# Minibinder variants against a bacterial PilZ domain-containing protein

Target sequence: MNMDERRDFVRLKKRIKVMYKVIVDRFASTAVPPNITYTDTLSGNGMTFMSAKKIDEGVKLDITFEIEDGKKQGIDTAGVVLGSKQLDGGEHEIRVKFTDIDEPQKDRLARYVMREQVKTKKK

Starting binder: MTLAEIVKDEMFKYPGDTFTDRQLLRIQFRAHNRYEEQVGDIDPKEVVLEIFTILNKLLRIIEEAEAAGNSGAKEVILQQ

Computed backbone of the complex, before any changes:
Amino acid sequence: MNMDERRDFVRLKKRIKVMYKVIVDRFASTAVPPNITYTDTLSGNGMTFMSAKKIDEGVKLDITFEIEDGKKQGIDTAGVVLGSKQLDGGEHEIRVKFTDIDEPQKDRLARYVMREQVKTKKK
Amino acid sequence: MTLAEIVKDEMFKYPGDTFTDRQLLRIQFRAHNRYEEQVGDIDPKEVVLEIFTILNKLLRIIEEAEAAGNSGAKEVILQQ
Repeated sequence: MNMDERRDFVRLKKRIKVMYKVIVDRFASTAVPPNITYTDTLSGNGMTFMSAKKIDEGVKLDITFEIEDGKKQGIDTAGVVLGSKQLDGGEHEIRVKFTDIDEPQKDRLARYVMREQVKTKKK
Repeated sequence: MTLAEIVKDEMFKYPGDTFTDRQLLRIQFRAHNRYEEQVGDIDPKEVVLEIFTILNKLLRIIEEAEAAGNSGAKEVILQQ
């Protein structure tokens, strides 16, 4: 398994605040309030998060969040919804793949995920 | 700091007079979190309205400056 494969396979279970907007081809998107949610899992190539509403497969998102790896570091990327699953209690788990995360951001995110996984194994 | 001051601070970390949708989302994320740390909770709509207010002021100032050959729109907003 090479480093790129390890970056993509590790999934950290951690609650991280996320802000996102659905990308639409319509004119007035700037005035629409964003959605605030929290991750269930996070990896170098995607996340799952909770939503009160289903979000259909193929929906494109703009996504922003922060990781703390010594200092607060922002991650900004587009994503595409791969699917949703309704859970007990009525919320939906939304699975998202990042579609345009640049390599510096992906490297920071992947290192963060790997380091945080090590911490959870040592407790 | 007021919400307006925080939003201006975040917006003016970016060069130029215009913002991409991605930059605006980052600005909103940072401004929302900074203000929430001070007051405990805030409706994201309030941050959107403040961003929109500043964008409209910038657009107006840019239009007036272009008619007069001036490029100092962000400095004018910062002084308010």

All structures here, and all gains, losses and ties in binding, are computed rather than measured.

## The target's strands and proline loop

Is the binder worse after p.Arg26Met and p.Lys45Leu than the running best, here the starting design?

Prediction: Yes, far worse, with no reliable pose. In helix 2, Arg26 hydrogen-bonds to target Thr64 and the backbone of Phe65 and Ile75, and forms salt bridges with Glu66 and Asp76. Methionine cannot replace that network, although the loss of Lys45, which rests against target Pro33, may also contribute.

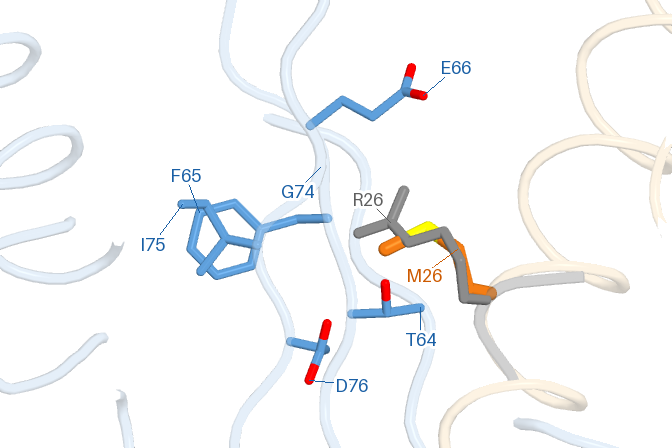
p.Arg26Met by Thr64, Glu66 and Asp76, with the old side chain gray, the new one orange and target residues blue. Only one of the repeated predictions is pictured each time, with dashes for its possible hydrogen bonds; only those that persist from model to model count as bonds in the text.

Would the p.Lys45Val variant bind less well than the running best?

Prediction: Yes, less well. Valine in helix 3 still meets target Pro33, but binder Pro44 loses target Pro34. The short, branched side chain may seat this helix less comfortably.

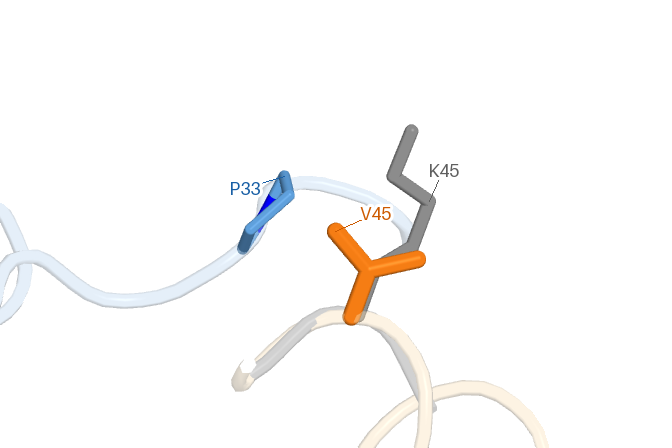
p.Lys45Val beside target Pro33.

Is the p.Val48Phe variant worse at binding than the running best?

Prediction: No, it's better, and becomes the running best. Val48 touches target Ala31 and Pro33, whereas the larger ring reaches Pro34, Asn35 and Ile36. Binder Phe52 also gains target Thr30, suggesting that helix 3 settles differently along the loop.

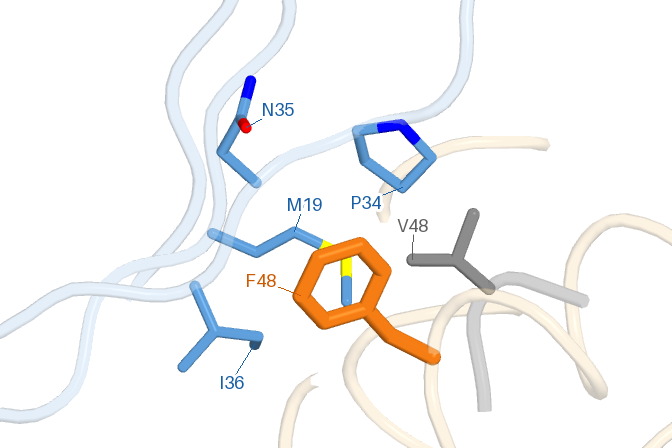
p.Val48Phe near target Pro34, Asn35 and Ile36, with the old binder overlaid on the new pose.

## Around the target's acidic residues

Does the variant with p.Arg22Val, p.Leu24Ala, p.Arg26Phe and p.Asn33Ser hold on to the target more tightly?

Prediction: Seemingly not; its grip loosens greatly, and no dependable pose emerges. The arginines' salt bridges to target Asp62, Asp100 and Asp76 are no longer possible, and Asn33's hydrogen bond to target Lys17 is at risk. Leu24 only grazes the target, but no single substitution can be blamed.

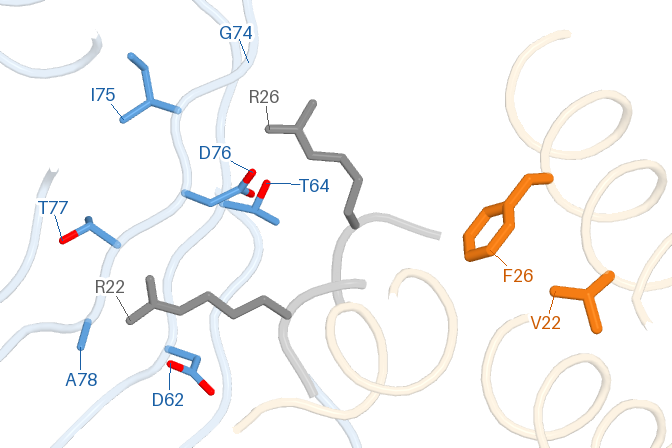
p.Arg26Phe and p.Arg22Val near target Asp62, Thr64 and Asp76, with the variant overlaid on the earlier pose.

What does p.Arg22Glu do to binding strength?

Prediction: It decreases sharply. Arg22 pairs with target Asp62 and Asp100 and lies against Thr77. Glutamate gives up all three contacts and puts a negative charge near Asp62, probably turning attraction into repulsion.

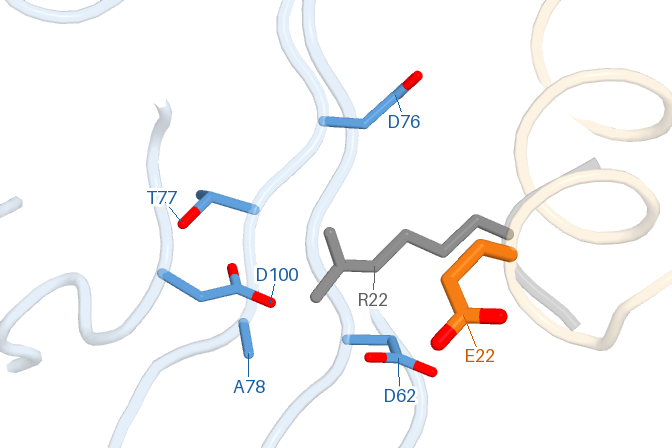
p.Arg22Glu near target Asp62, Thr77 and Asp100.

Is the binder worse than the running best after p.Asp21Asn, p.Arg26Gln, p.Arg30Glu and p.Phe52Trp?

Prediction: Yes, much worse. Gln26 only brushes target Asp76, and Glu30 replaces a salt bridge to target Glu66 with a pairing of like charges. Asn21 still bonds to target Ser29 and Trp52 keeps its loop contacts, so the lost arginines are the likelier cause.

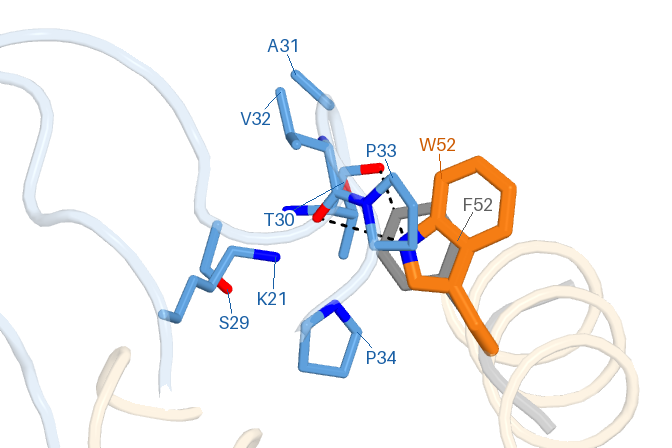
p.Phe52Trp beside target residues Ser29 to Pro34.

## Aromatic contacts and their surroundings

Would the p.Phe29Tyr variant bind less well than the running best?

Prediction: No, about as well, and the running best stands. Either ring lies across target Lys17, Val18, Met19, Thr64, Phe65 and Glu66. Tyrosine adds hydrogen bonds to the backbone of Lys17 and Glu66, which may only repay the cost of taking its hydroxyl out of water.

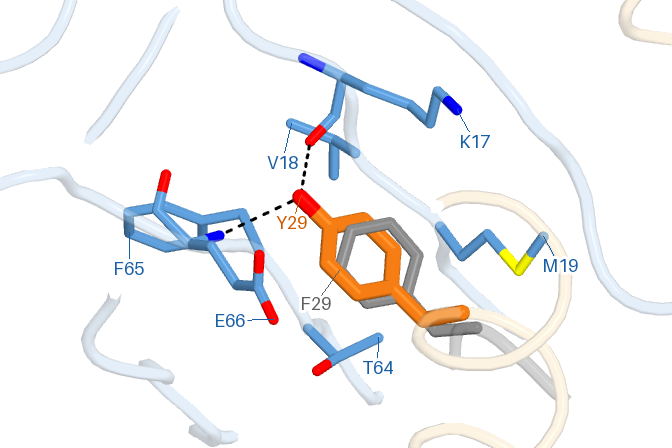
p.Phe29Tyr among target Lys17, Met19, Thr64 and Glu66.

Is the p.Phe52Trp variant worse at binding than the running best?

Prediction: No, they're comparable, so Phe52 stays. Both rings cover target Thr30, Val32, Pro33 and Pro34, and tryptophan's added backbone hydrogen bonds to Thr30 and Val32 bring no clear gain. This further points to the other substitutions in the earlier Trp52 variant.

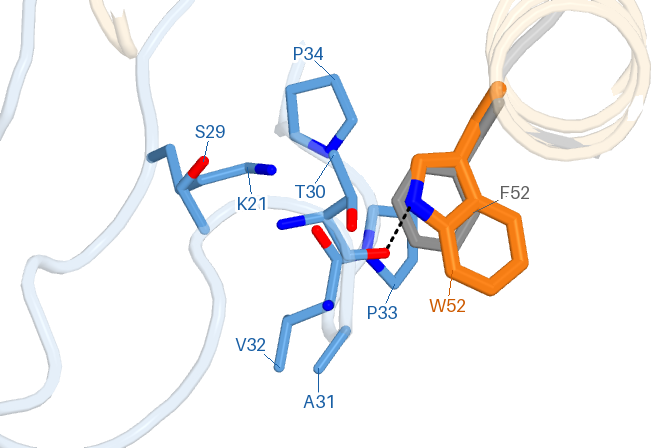
p.Phe52Trp alongside target Thr30, Val32, Pro33 and Pro34.

Does the variant with p.His32Phe and p.Leu78Lys hold on more tightly?

Prediction: Seemingly yes, and it becomes the running best. Phe32 gives up histidine's hydrogen bond to target Lys17 but still lies against Lys17 and Ile36, and binder Phe29 gains Ile36. A nonpolar ring plausibly suits this patch. Position 78 in helix 4 has no lasting target contact, yet its contribution cannot be excluded.

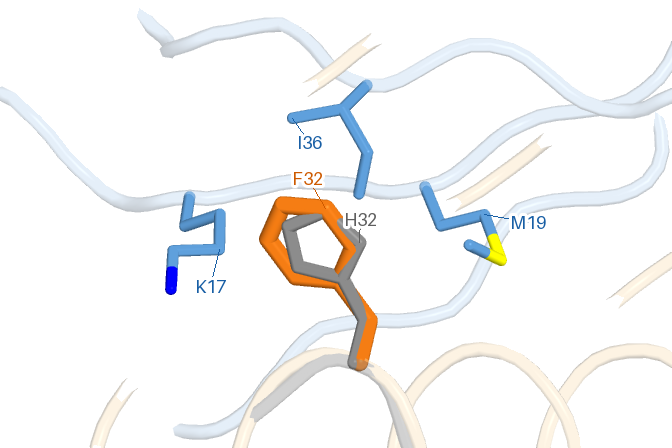
p.His32Phe near target Lys17, Met19 and Ile36.

How do p.Arg22Lys, p.Phe48Val, p.Glu66Met and p.Gly72Lys together affect binding strength?

Prediction: It increases, and all four enter the running best. Lys22 keeps target Asp100 and Thr77 but loses Asp62 and Asp76. The restored Val48 touches target Pro34 and Ile36, and binder Leu25 and Gln28 gain Pro34. Binder positions 66 and 72 make no stable target contact. The contacts do not clearly explain the gain.

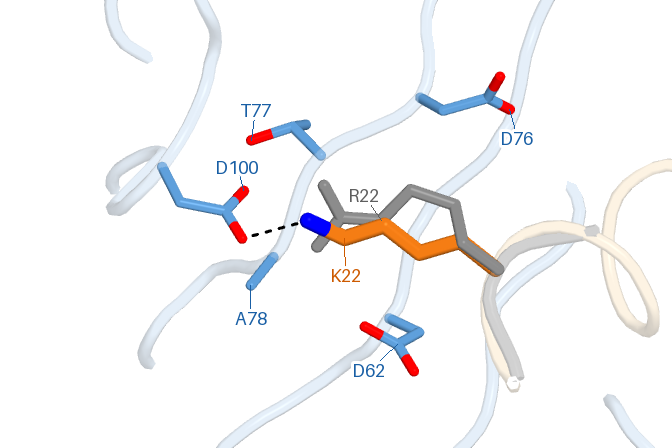
p.Arg22Lys near target Asp62, Thr77 and Asp100.

## Helix 2 and neighboring contacts

Is the binder worse than the running best after p.Leu25His, p.Arg26His, p.Asn33Tyr and p.Glu36Ala?

Prediction: Yes, far worse, with no trustworthy pose. The variant replaces Leu25, which nestles between target Met19 and Ile63, along with Arg26 and two polar partners of target Lys17, Asn33 and Glu36. Their separate effects cannot be untangled.

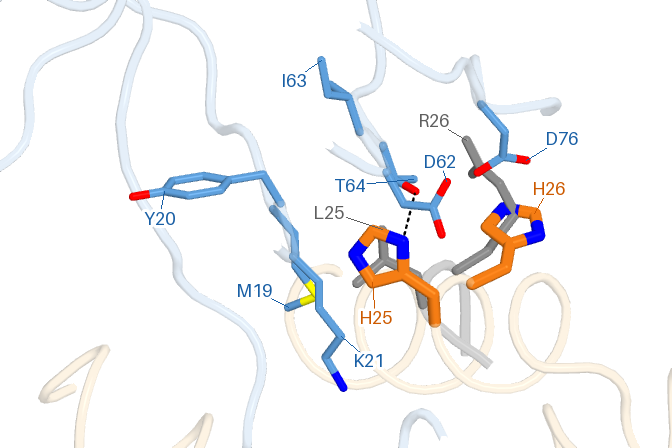
p.Leu25His and p.Arg26His near target Met19, Thr64 and Asp76.

Would the p.Asp21Ser variant bind less well than the running best?

Prediction: No, about as well, so Asp21 remains. Aspartate hydrogen-bonds to target Ser29 but sits near the like charge of Asp62. Serine bonds to Asp62 instead, apparently an even trade.

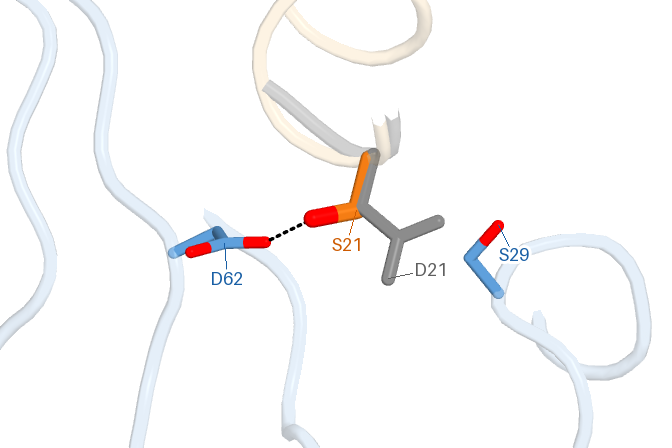
p.Asp21Ser with target Ser29 and Asp62.

Is the p.Leu25Lys variant worse at binding than the running best?

Prediction: Yes, much worse. Leucine touches target Met19, Tyr20, Pro34, Asp62, Ile63 and Thr64; lysine keeps only Asp62, forming a salt bridge. Binder Lys22 also loses its contacts, and Arg26 its bond to target Thr64. One new charge pair seems a poor substitute for broad nonpolar packing.

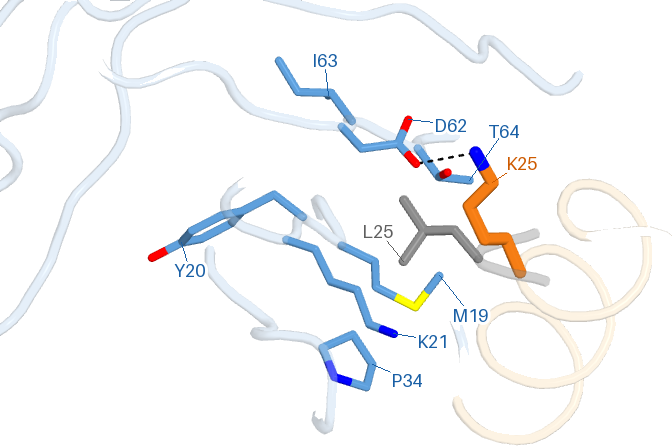
p.Leu25Lys among target Met19, Asp62, Ile63 and Thr64.

Does the p.Phe32Leu variant hold on more tightly?

Prediction: Seemingly not; its grip stays similar, and Phe32 is kept. Leucine loses target Lys17 but retains Ile36, while binder Leu49 picks up target Pro33. Nonpolar contact with Ile36 may matter more than aromaticity.

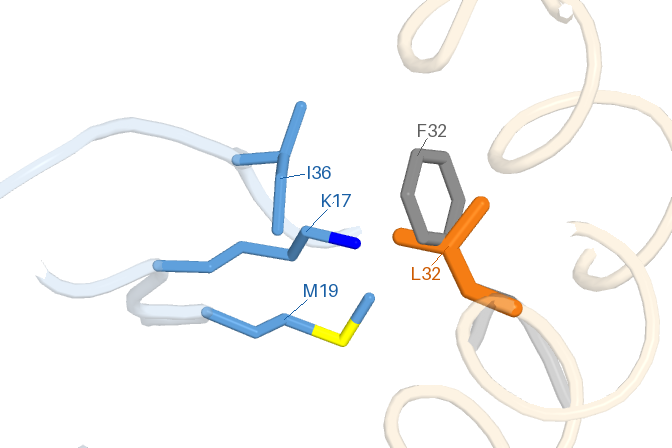
p.Phe32Leu beside target Lys17, Met19 and Ile36.

What is the impact of p.Gln28Asn and p.Leu49Phe on binding strength?

Prediction: It is essentially unaffected, and neither is kept. The shorter Asn28 still reaches target Met19 and Pro34. Leu49 only skims target Pro33 and Phe49 makes no consistent contact, so little is at stake there.

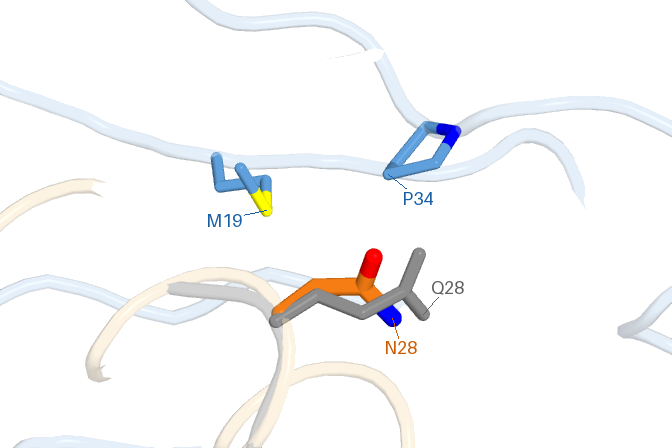
p.Gln28Asn beside target Met19 and Pro34.

Is the binder worse than the running best after p.Phe29Tyr and p.Leu49Phe?

Prediction: No, it binds about the same, and the running best is unchanged. Tyr29 again preserves the ring's packing and adds backbone bonds to target Lys17 and Glu66, while Phe49, like leucine, scarcely reaches target Pro33.

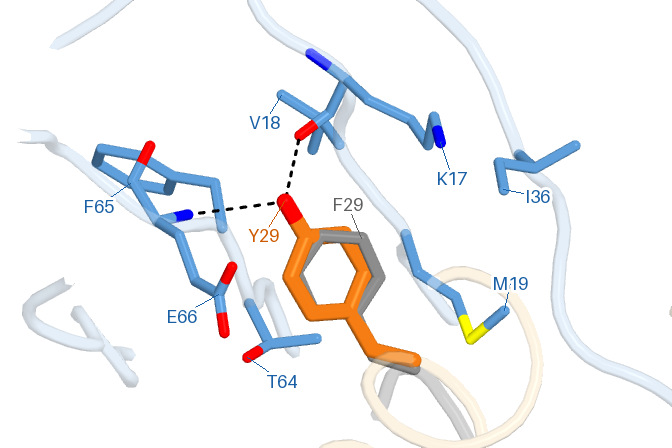
p.Phe29Tyr near target Lys17, Val18, Phe65 and Glu66.

Would the p.Leu25Ala variant bind less well than the running best?

Prediction: Yes, far less well. Alanine trades leucine's broad packing for glancing contact with target Met19 and Thr64, and binder Lys22 again loses target Thr77 and Asp100. Together with the lysine result, this suggests the site needs both bulk and nonpolar character.

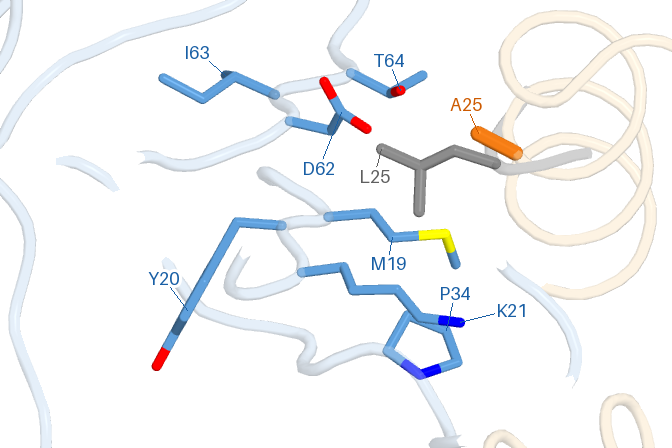
p.Leu25Ala among target Met19, Tyr20, Ile63 and Thr64.

## What the predictions favor

The best design overall carries p.Arg22Lys, p.His32Phe, p.Glu66Met, p.Gly72Lys and p.Leu78Lys, and is predicted to bind far better than the start.

Final binder: MTLAEIVKDEMFKYPGDTFTDKQLLRIQFRAFNRYEEQVGDIDPKEVVLEIFTILNKLLRIIEEAMAAGNSKAKEVIKQQ

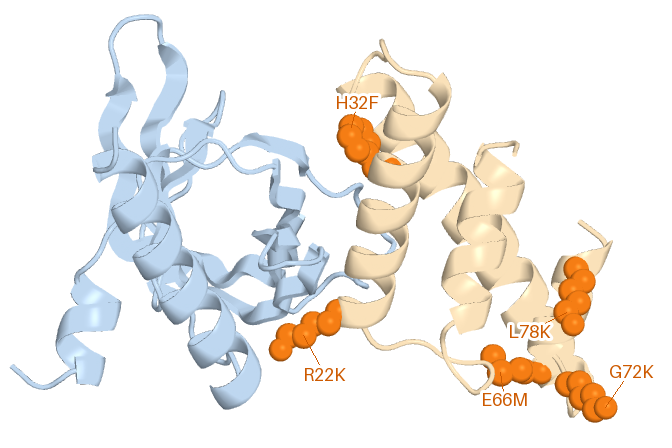
The final complex, with the target pale blue, the binder pale orange and side chains that differ from the start as orange spheres.

The predictions favor a nonpolar center on binder helix 2: leucine at 25, phenylalanine or tyrosine at 29, and phenylalanine or leucine at 32, covering target Met19, Thr64 and Ile36. Beside it, they favor positive residues at 22, 26 and 30, facing target Asp100, Asp76 and Glu66, though the evidence for 26 and 30 comes only from combined substitutions. Binder Asn33 and Glu36 supply polar partners for target Lys17.

On helix 3, the predictions favor an aromatic residue at 52 and a nonpolar one at 48 along the target's proline loop, with lysine preferred to valine at 45. Positions 21, 28 and 49 tolerate the replacements tried alone or in pairs. They argue against shrinking or charging Leu25, placing an acid at 22, or giving up Arg26, and extra hydrogen bonds alone bring no reliable predicted gain.